An exposed protein edge poses a mixed chemical problem: hydrophobic side chains, backbone groups and charges lie close together, and each needs a different partner. Here the edge includes the N-terminus of an NADPH-dependent FMN reductase-like domain-containing protein from Lactobacillaceae, and the binder is a nanobody. All structures and binding effects here are computed rather than measured.

Target: MIKIEIIFVNASQNKSGNTSRMGEKYLQGKAYEQMNLVDYKIYQLNQNYSDDQFEQAFSQLNKADWIVLGTPVYWHDMSAYLKTLLERLSQDSHFDDLSGKRISVLIQGSDPSDTIKPVTNIIKRFANSARMEFVDAMEDF

Starting nanobody: QLQLVESGGGLVQAGGSMRLSCAASRNFKDFAGGWHRQAPGKQRELVAKIFGKRITYADSVKGRFTISRDNTKNTVYLQMNSLKVEDTAVYYCAAVDIQDFEVYWGQGTQVTVSS

Predicted complex (target, then binder):
Amino acid sequence: MIKIEIIFVNASQNKSGNTSRMGEKYLQGKAYEQMNLVDYKIYQLNQNYSDDQFEQAFSQLNKADWIVLGTPVYWHDMSAYLKTLLERLSQDSHFDDLSGKRISVLIQGSDPSDTIKPVTNIIKRFANSARMEFVDAMEDF
Amino acid sequence: QLQLVESGGGLVQAGGSMRLSCAASRNFKDFAGGWHRQAPGKQRELVAKIFGKRITYADSVKGRFTISRDNTKNTVYLQMNSLKVEDTAVYYCAAVDIQDFEVYWGQGTQVTVSS
Repeated sequence: MIKIEIIFVNASQNKSGNTSRMGEKYLQGKAYEQMNLVDYKIYQLNQNYSDDQFEQAFSQLNKADWIVLGTPVYWHDMSAYLKTLLERLSQDSHFDDLSGKRISVLIQGSDPSDTIKPVTNIIKRFANSARMEFVDAMEDF
Repeated sequence: QLQLVESGGGLVQAGGSMRLSCAASRNFKDFAGGWHRQAPGKQRELVAKIFGKRITYADSVKGRFTISRDNTKNTVYLQMNSLKVEDTAVYYCAAVDIQDFEVYWGQGTQVTVSS
């Protein structure tokens, strides 16, 4: 049966917290897979350790037609989990494999007003560079 | 609200080629498009899907069938090469709306592959 494959990428340290709840609300009525970045050892650029799990995470991302990113506000920015993932994606030979996918970003925080626009702009620029379609950005609700 | 009309079916010799077309009544950009087929006595199966740049094929047709899309004509195509008798089926165009995941179907077109 034809369907649209959705993955929710949870970039919170809490796998079942407010960020995950935003994803659930945003995708209400739609089937999706959840990836919790906290469960993956994704090392920073040029950190070559044998237990790196970037390829495993990418394999799961690459199955999706629509990637929904969920990040809490950590220190006025996206989480380091998400930032590290974006940096690894942009430097990897798999970057072109993201072409044509749709991407959304959900930004969760008690007062995210100084973070929403900068994070949204980063995701828009990432999407443009990867030739993805930016769908929307949602703040805490 | 979305209407899909298939064309291009008919009779073809084994080893031959045929192209199916699926014209949508309105803009197709925000839909996943695809083809299913149903052989006599079998369940309807996904043949090919296209969503943006992403394309998926059933294993039985990989390397022989190509799905494509013309956004200016709101049309999805299925190019079928190296046809086999086993490819004989009614072929249905399908589309999925990304807003509500509603599935829309065409009426189907018969493809008959003779030996």

Numbering is sequential along each chain, not an antibody scheme. Initially, the nanobody's framework covers target Met1 and Ile2. Among its binding loops, CDR1 reaches target Arg102, CDR2 meets Asp65 and its surroundings, and CDR3 lies against Ile4. Each variant modifies the running best, beginning with this design.

For p.Arg54Asn with p.Gln99Asp, predicted binding to the target is higher. In CDR2, Arg54 hydrogen-bonds to target Asn62 but puts positive charge beside target Lys101. Neutral Asn54 instead bonds to target Asp65 and the Lys63 backbone. In CDR3, Gln99 has no lasting partner, whereas Asp99 forms a salt bridge with target Arg102. Either electrostatic change could explain the gain, and both carry forward.

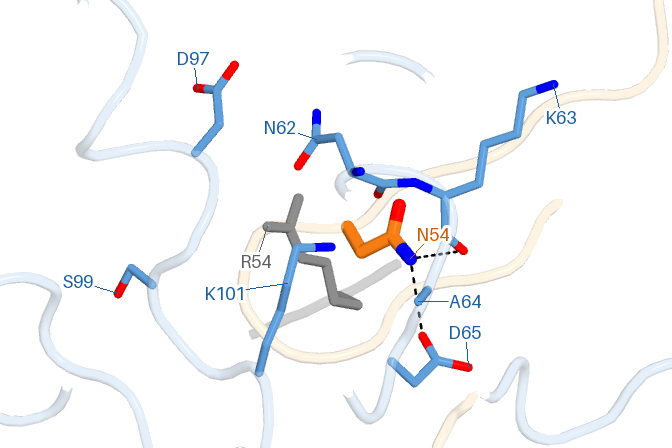
The p.Arg54Asn replacement near target Asn62, Lys63, Asp65 and Lys101, with the old side chain gray, the new orange and target residues blue. Throughout, dashed lines are the polar contacts of just the one model drawn; the text counts only contacts that most of the models share.

The predicted outcome of p.Lys49Leu with p.Asn54Asp is a large loss of binding. Binder Lys49 rests on target Ile2, bonds to the Lys3 backbone and pairs with Asp65. The variant has no reliable pose, but leucine cannot supply those polar interactions, and Asp54 would plausibly repel target Asp65. Neither replacement stays.

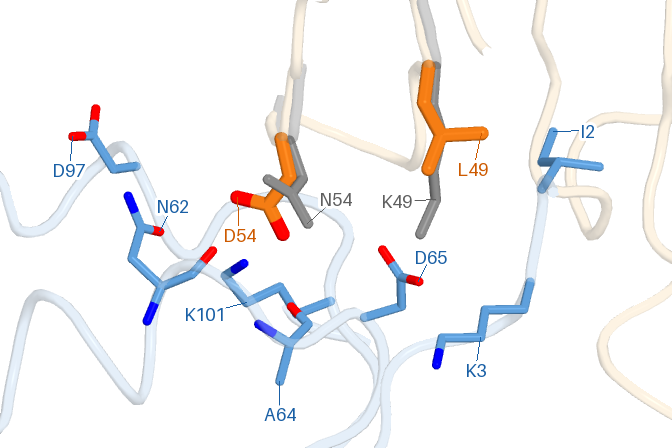
Replacements p.Lys49Leu and p.Asn54Asp, overlaid on the earlier pose near target Ile2, Lys3 and Asp65.

The variant carrying p.Phe51Leu and p.Val96Thr falls far below the running best in modelled binding. Phe51 in CDR2 lies against target Asp65, and Val96 in CDR3 against target Ile2 and Ile4. The new contacts are uncertain. Losing a broad ring, or bringing a hydroxyl to a hydrophobic patch, may be responsible.

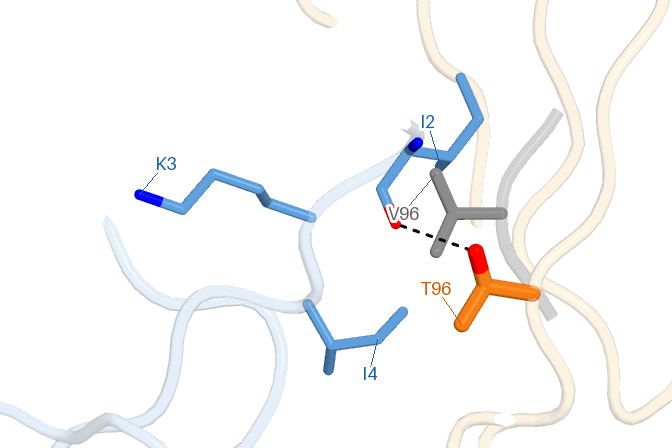
The p.Val96Thr replacement beside target Ile2, Lys3 and Ile4.

Looking at p.Ile98Leu with p.Asp100Gly, the computed binding verdict is favorable. In CDR3, Ile98 touches target Ile4 and Arg102, while the differently branched Leu98 reaches Ile4, Lys30 and Trp66. Binder position 100 makes no steady contact either way, though glycine may let the loop relax. Packing also redistributes: binder Ala32 gains target Ile2 and Ile4, and binder Phe51 gains Ile4 as Val96 and Phe101 leave it. Both replacements are kept.

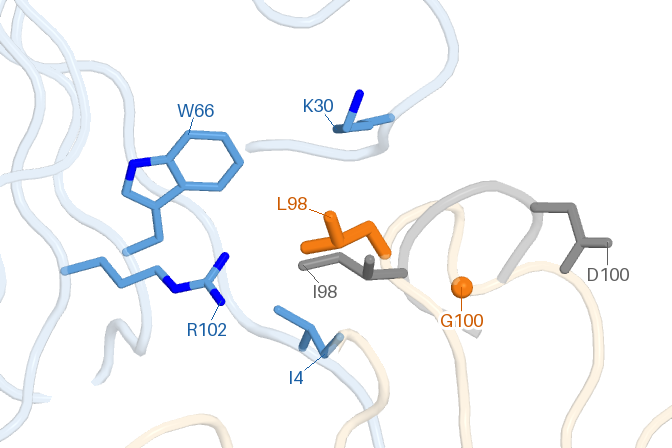
Replacements p.Ile98Leu and p.Asp100Gly near target Ile4, Lys30, Trp66 and Arg102, with the old binder overlaid on the new pose.

The expected effect of p.Phe51Thr with p.Asp99Glu is much weaker binding. Binder Phe51 spans target Ile4, Asp65 and Arg102; Thr51 keeps only Asp65, albeit with a hydrogen bond. Binder Asp99 by now just grazes target Gly29 and Lys30, whereas Glu99 leans on Arg102. The pose shifts, costing binder Ala32 its packing and Asp30 its salt bridge. The new bond apparently cannot repay these losses.

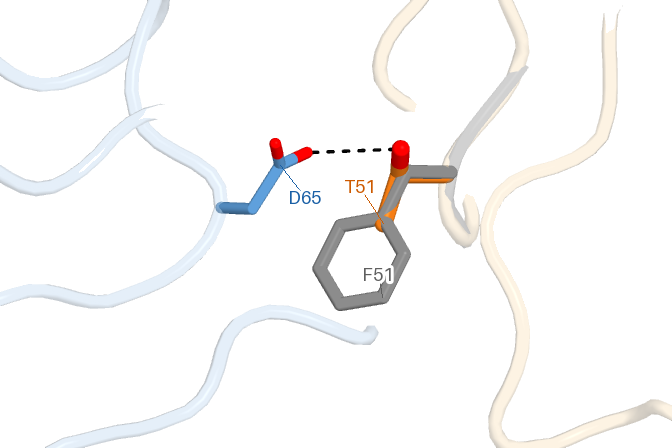
The p.Phe51Thr replacement beside target Asp65, with the old binder overlaid on the new pose.

The p.Phe31Leu and p.Val96Lys variant is predicted to be a far worse binder than the running best. Phe31 in CDR1 has no stable target contact, while binder Val96 sits against target Ile2 and Lys3. No dependable pose emerges, but a long, positive side chain seems ill suited to a hydrophobic spot beside another lysine.

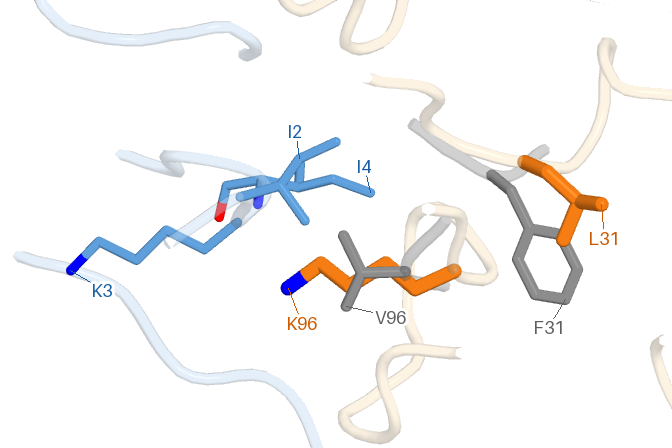
Replacements p.Val96Lys and p.Phe31Leu, overlaid on the earlier pose with target Ile2, Lys3 and Ile4.

For p.Asp30Leu with p.Asp97Ser, computed binding is much lower. Asp30 in CDR1 pairs with target Arg102, and Asp97 in CDR3 only brushes target Ile4. Leucine cannot keep that salt bridge, a plausible cost, although the variant's placement is unresolved and serine may also contribute.

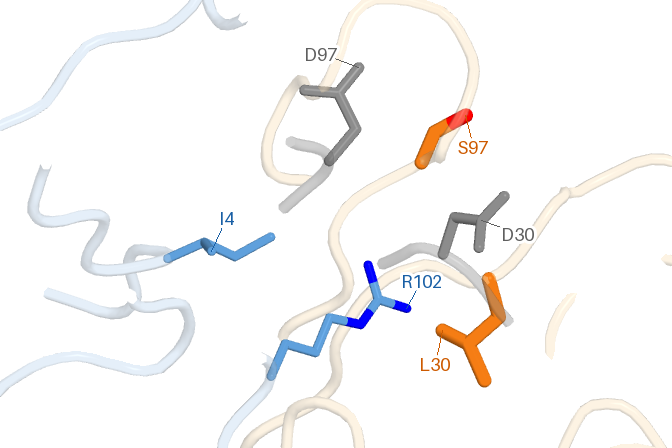
Replacements p.Asp30Leu and p.Asp97Ser, overlaid on the earlier pose near target Ile4 and Arg102.

The modelled outcome of p.Asn54Gln with p.Asp99Trp is a steep loss of binding. Binder Asn54 now hydrogen-bonds to target Asp65 and nestles against Gly100 and Lys101, bonding backbone to backbone with Gly100. Glutamine may be too long for this fit, and tryptophan too bulky where Asp99 skims target Gly29 and Lys30. Without a trustworthy pose, both remain inferences.

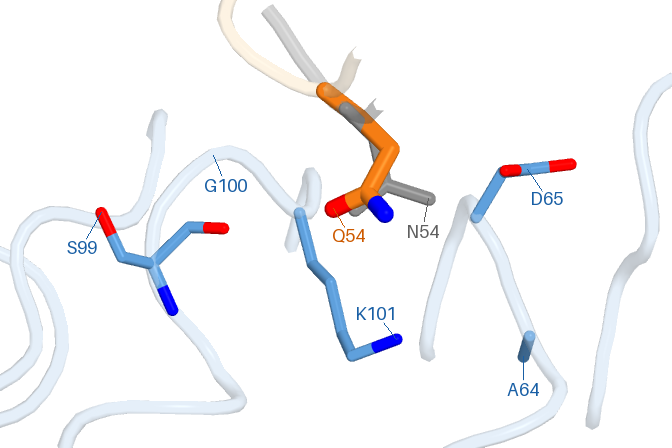
The p.Asn54Gln replacement near target Asp65, Gly100 and Lys101.

The variant with p.Ala32Trp and p.Gly34Met greatly underperforms the running best in predicted binding. Both original CDR1 residues are small: Ala32 fits against target Ile2 and Ile4, and Gly34 just reaches Ile2. The variant cannot be placed confidently, perhaps because large side chains hold the surfaces apart.

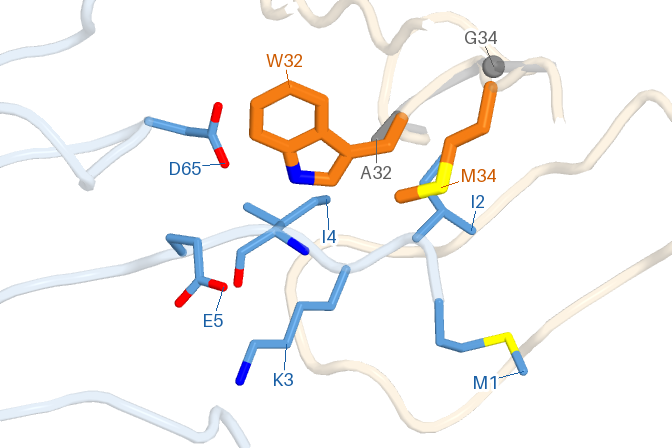
Replacements p.Ala32Trp and p.Gly34Met, overlaid on the earlier pose near target Ile2 and Ile4.

Looking at p.Ile55Thr with p.Phe101Val, the predicted binding verdict is favorable. Neither position 55 in CDR2 nor 101 in CDR3 holds a steady target contact before or after. Framework His36 gains packing against target Met1, but the contacts do not otherwise explain the improvement. Both replacements join the running best.

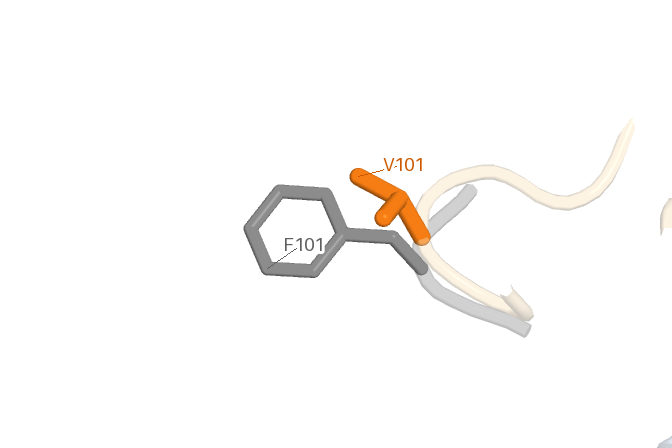
The p.Phe101Val replacement, with no target residue close enough to draw.

The expected effect of p.Ala94Ile with p.Val96Ile is that binding gets much weaker. In CDR3, Ala94 scarcely reaches target Ile2, whereas Ile94 covers Met1 and Ile2. Binder Ile96 retains target Ile2 but loses Lys3, and binder Ala32 and Val103 both lose Ile2. The added bulk seems to displace existing packing.

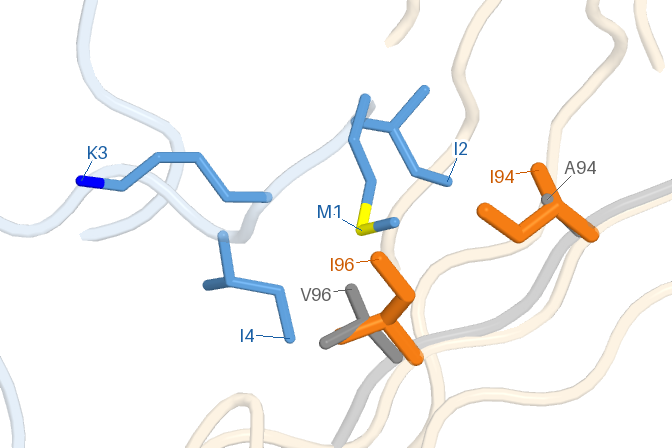
Replacements p.Val96Ile and p.Ala94Ile beside target Met1 through Ile4.

The p.Asn54Thr and p.Asp97Trp variant is modelled as a far worse binder than the running best. Thr54 lacks asparagine's hydrogen bonds and makes only glancing contact with target Asp65, Gly100 and Lys101. Binder Trp97, like the aspartate, hardly meets target Ile4. The contacts point toward position 54, although the pair cannot be separated.

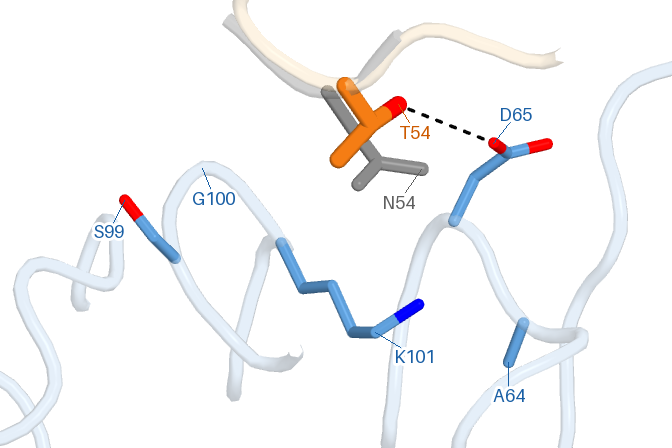
The p.Asn54Thr replacement near target Asp65, Gly100 and Lys101.

For p.Gly34Asn with p.Asn54Glu, predicted binding is far lower. No convincing pose results. Binder Asn34 may crowd target Ile2 where glycine leaves room, while Glu54 would put negative charge beside target Asp65 in place of a hydrogen-bond donor.

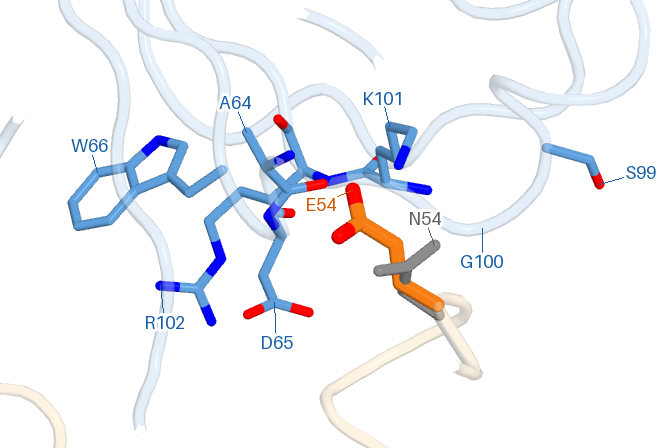
The p.Asn54Glu replacement, overlaid on the earlier pose near target Asp65, Gly100 and Lys101.

The computed outcome of p.Gly34Trp with p.Phe51Tyr is a large loss of binding. The new geometry is uncertain. Tryptophan could collide with target Ile2, and tyrosine adds a hydroxyl to a ring already fitted against target Ile4, Asp65 and Arg102. Whether tyrosine alone is tolerated remains open.

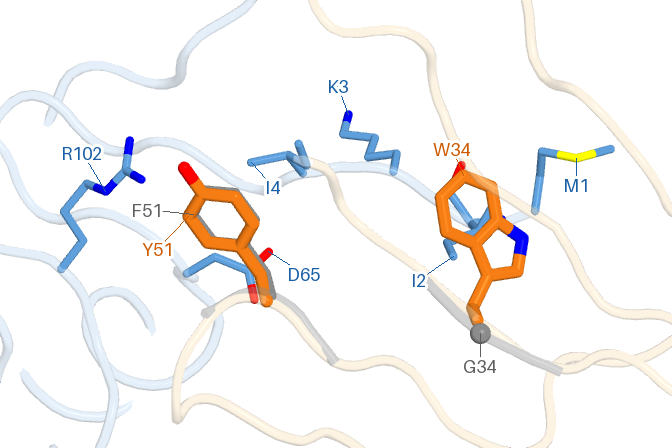
Replacements p.Phe51Tyr and p.Gly34Trp, overlaid on the earlier pose near target Ile2, Ile4, Asp65 and Arg102.

The variant with p.Gly34Ser and p.Asp99Asn trails the running best by a wide margin in predicted binding. Two marginal contacts become closer: binder Ser34 presses on target Ile2, and binder Asn99 hydrogen-bonds to target Lys30. Yet binder Ala32 loses target Ile2, and His36 loses both its Met1 packing and its bond to the Ile2 backbone. Even serine may take up space its neighbors need.

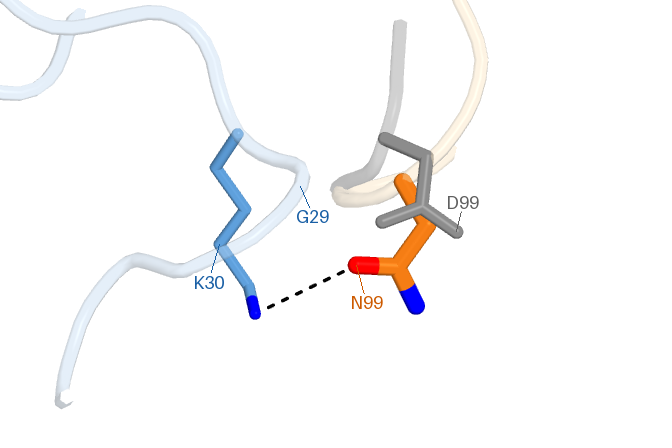
The p.Asp99Asn replacement beside target Gly29 and Lys30.

The overall best carries p.Arg54Asn, p.Ile55Thr, p.Ile98Leu, p.Gln99Asp, p.Asp100Gly and p.Phe101Val. Its interface is confidently modelled, and its predicted binding is far better than the start's.

Final nanobody: QLQLVESGGGLVQAGGSMRLSCAASRNFKDFAGGWHRQAPGKQRELVAKIFGKNTTYADSVKGRFTISRDNTKNTVYLQMNSLKVEDTAVYYCAAVDLDGVEVYWGQGTQVTVSS

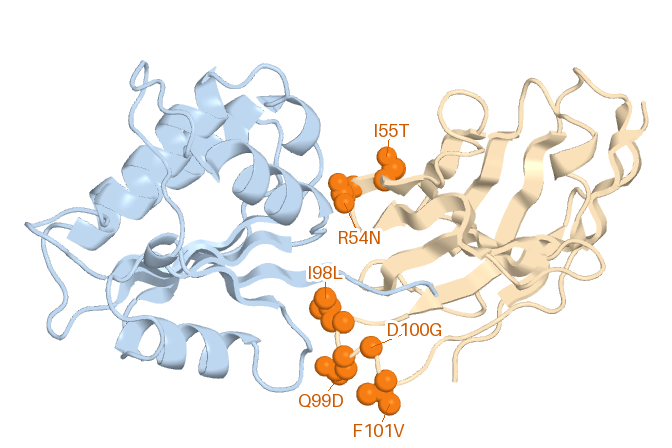
The final complex, with the target pale blue, the binder pale orange and side chains that differ from the start as orange spheres.

The predictions favor a close hydrophobic fit around target Met1, Ile2 and Ile4, supplied by binder Ala32, Leu46, Val96, Leu98, Val103 and Trp105, with His36 bonding to the target backbone. Around target Asp65, they favor positive Lys49, the broad ring of Phe51 and the short neutral amide of Asn54 on the binder. Because replacements come in pairs, each positional preference is an inference. Taken together, the predictions argue against enlarging binder positions 32, 34 or 94, putting polarity at 96, placing charge at 54, or adding a local contact at the expense of the packing around it.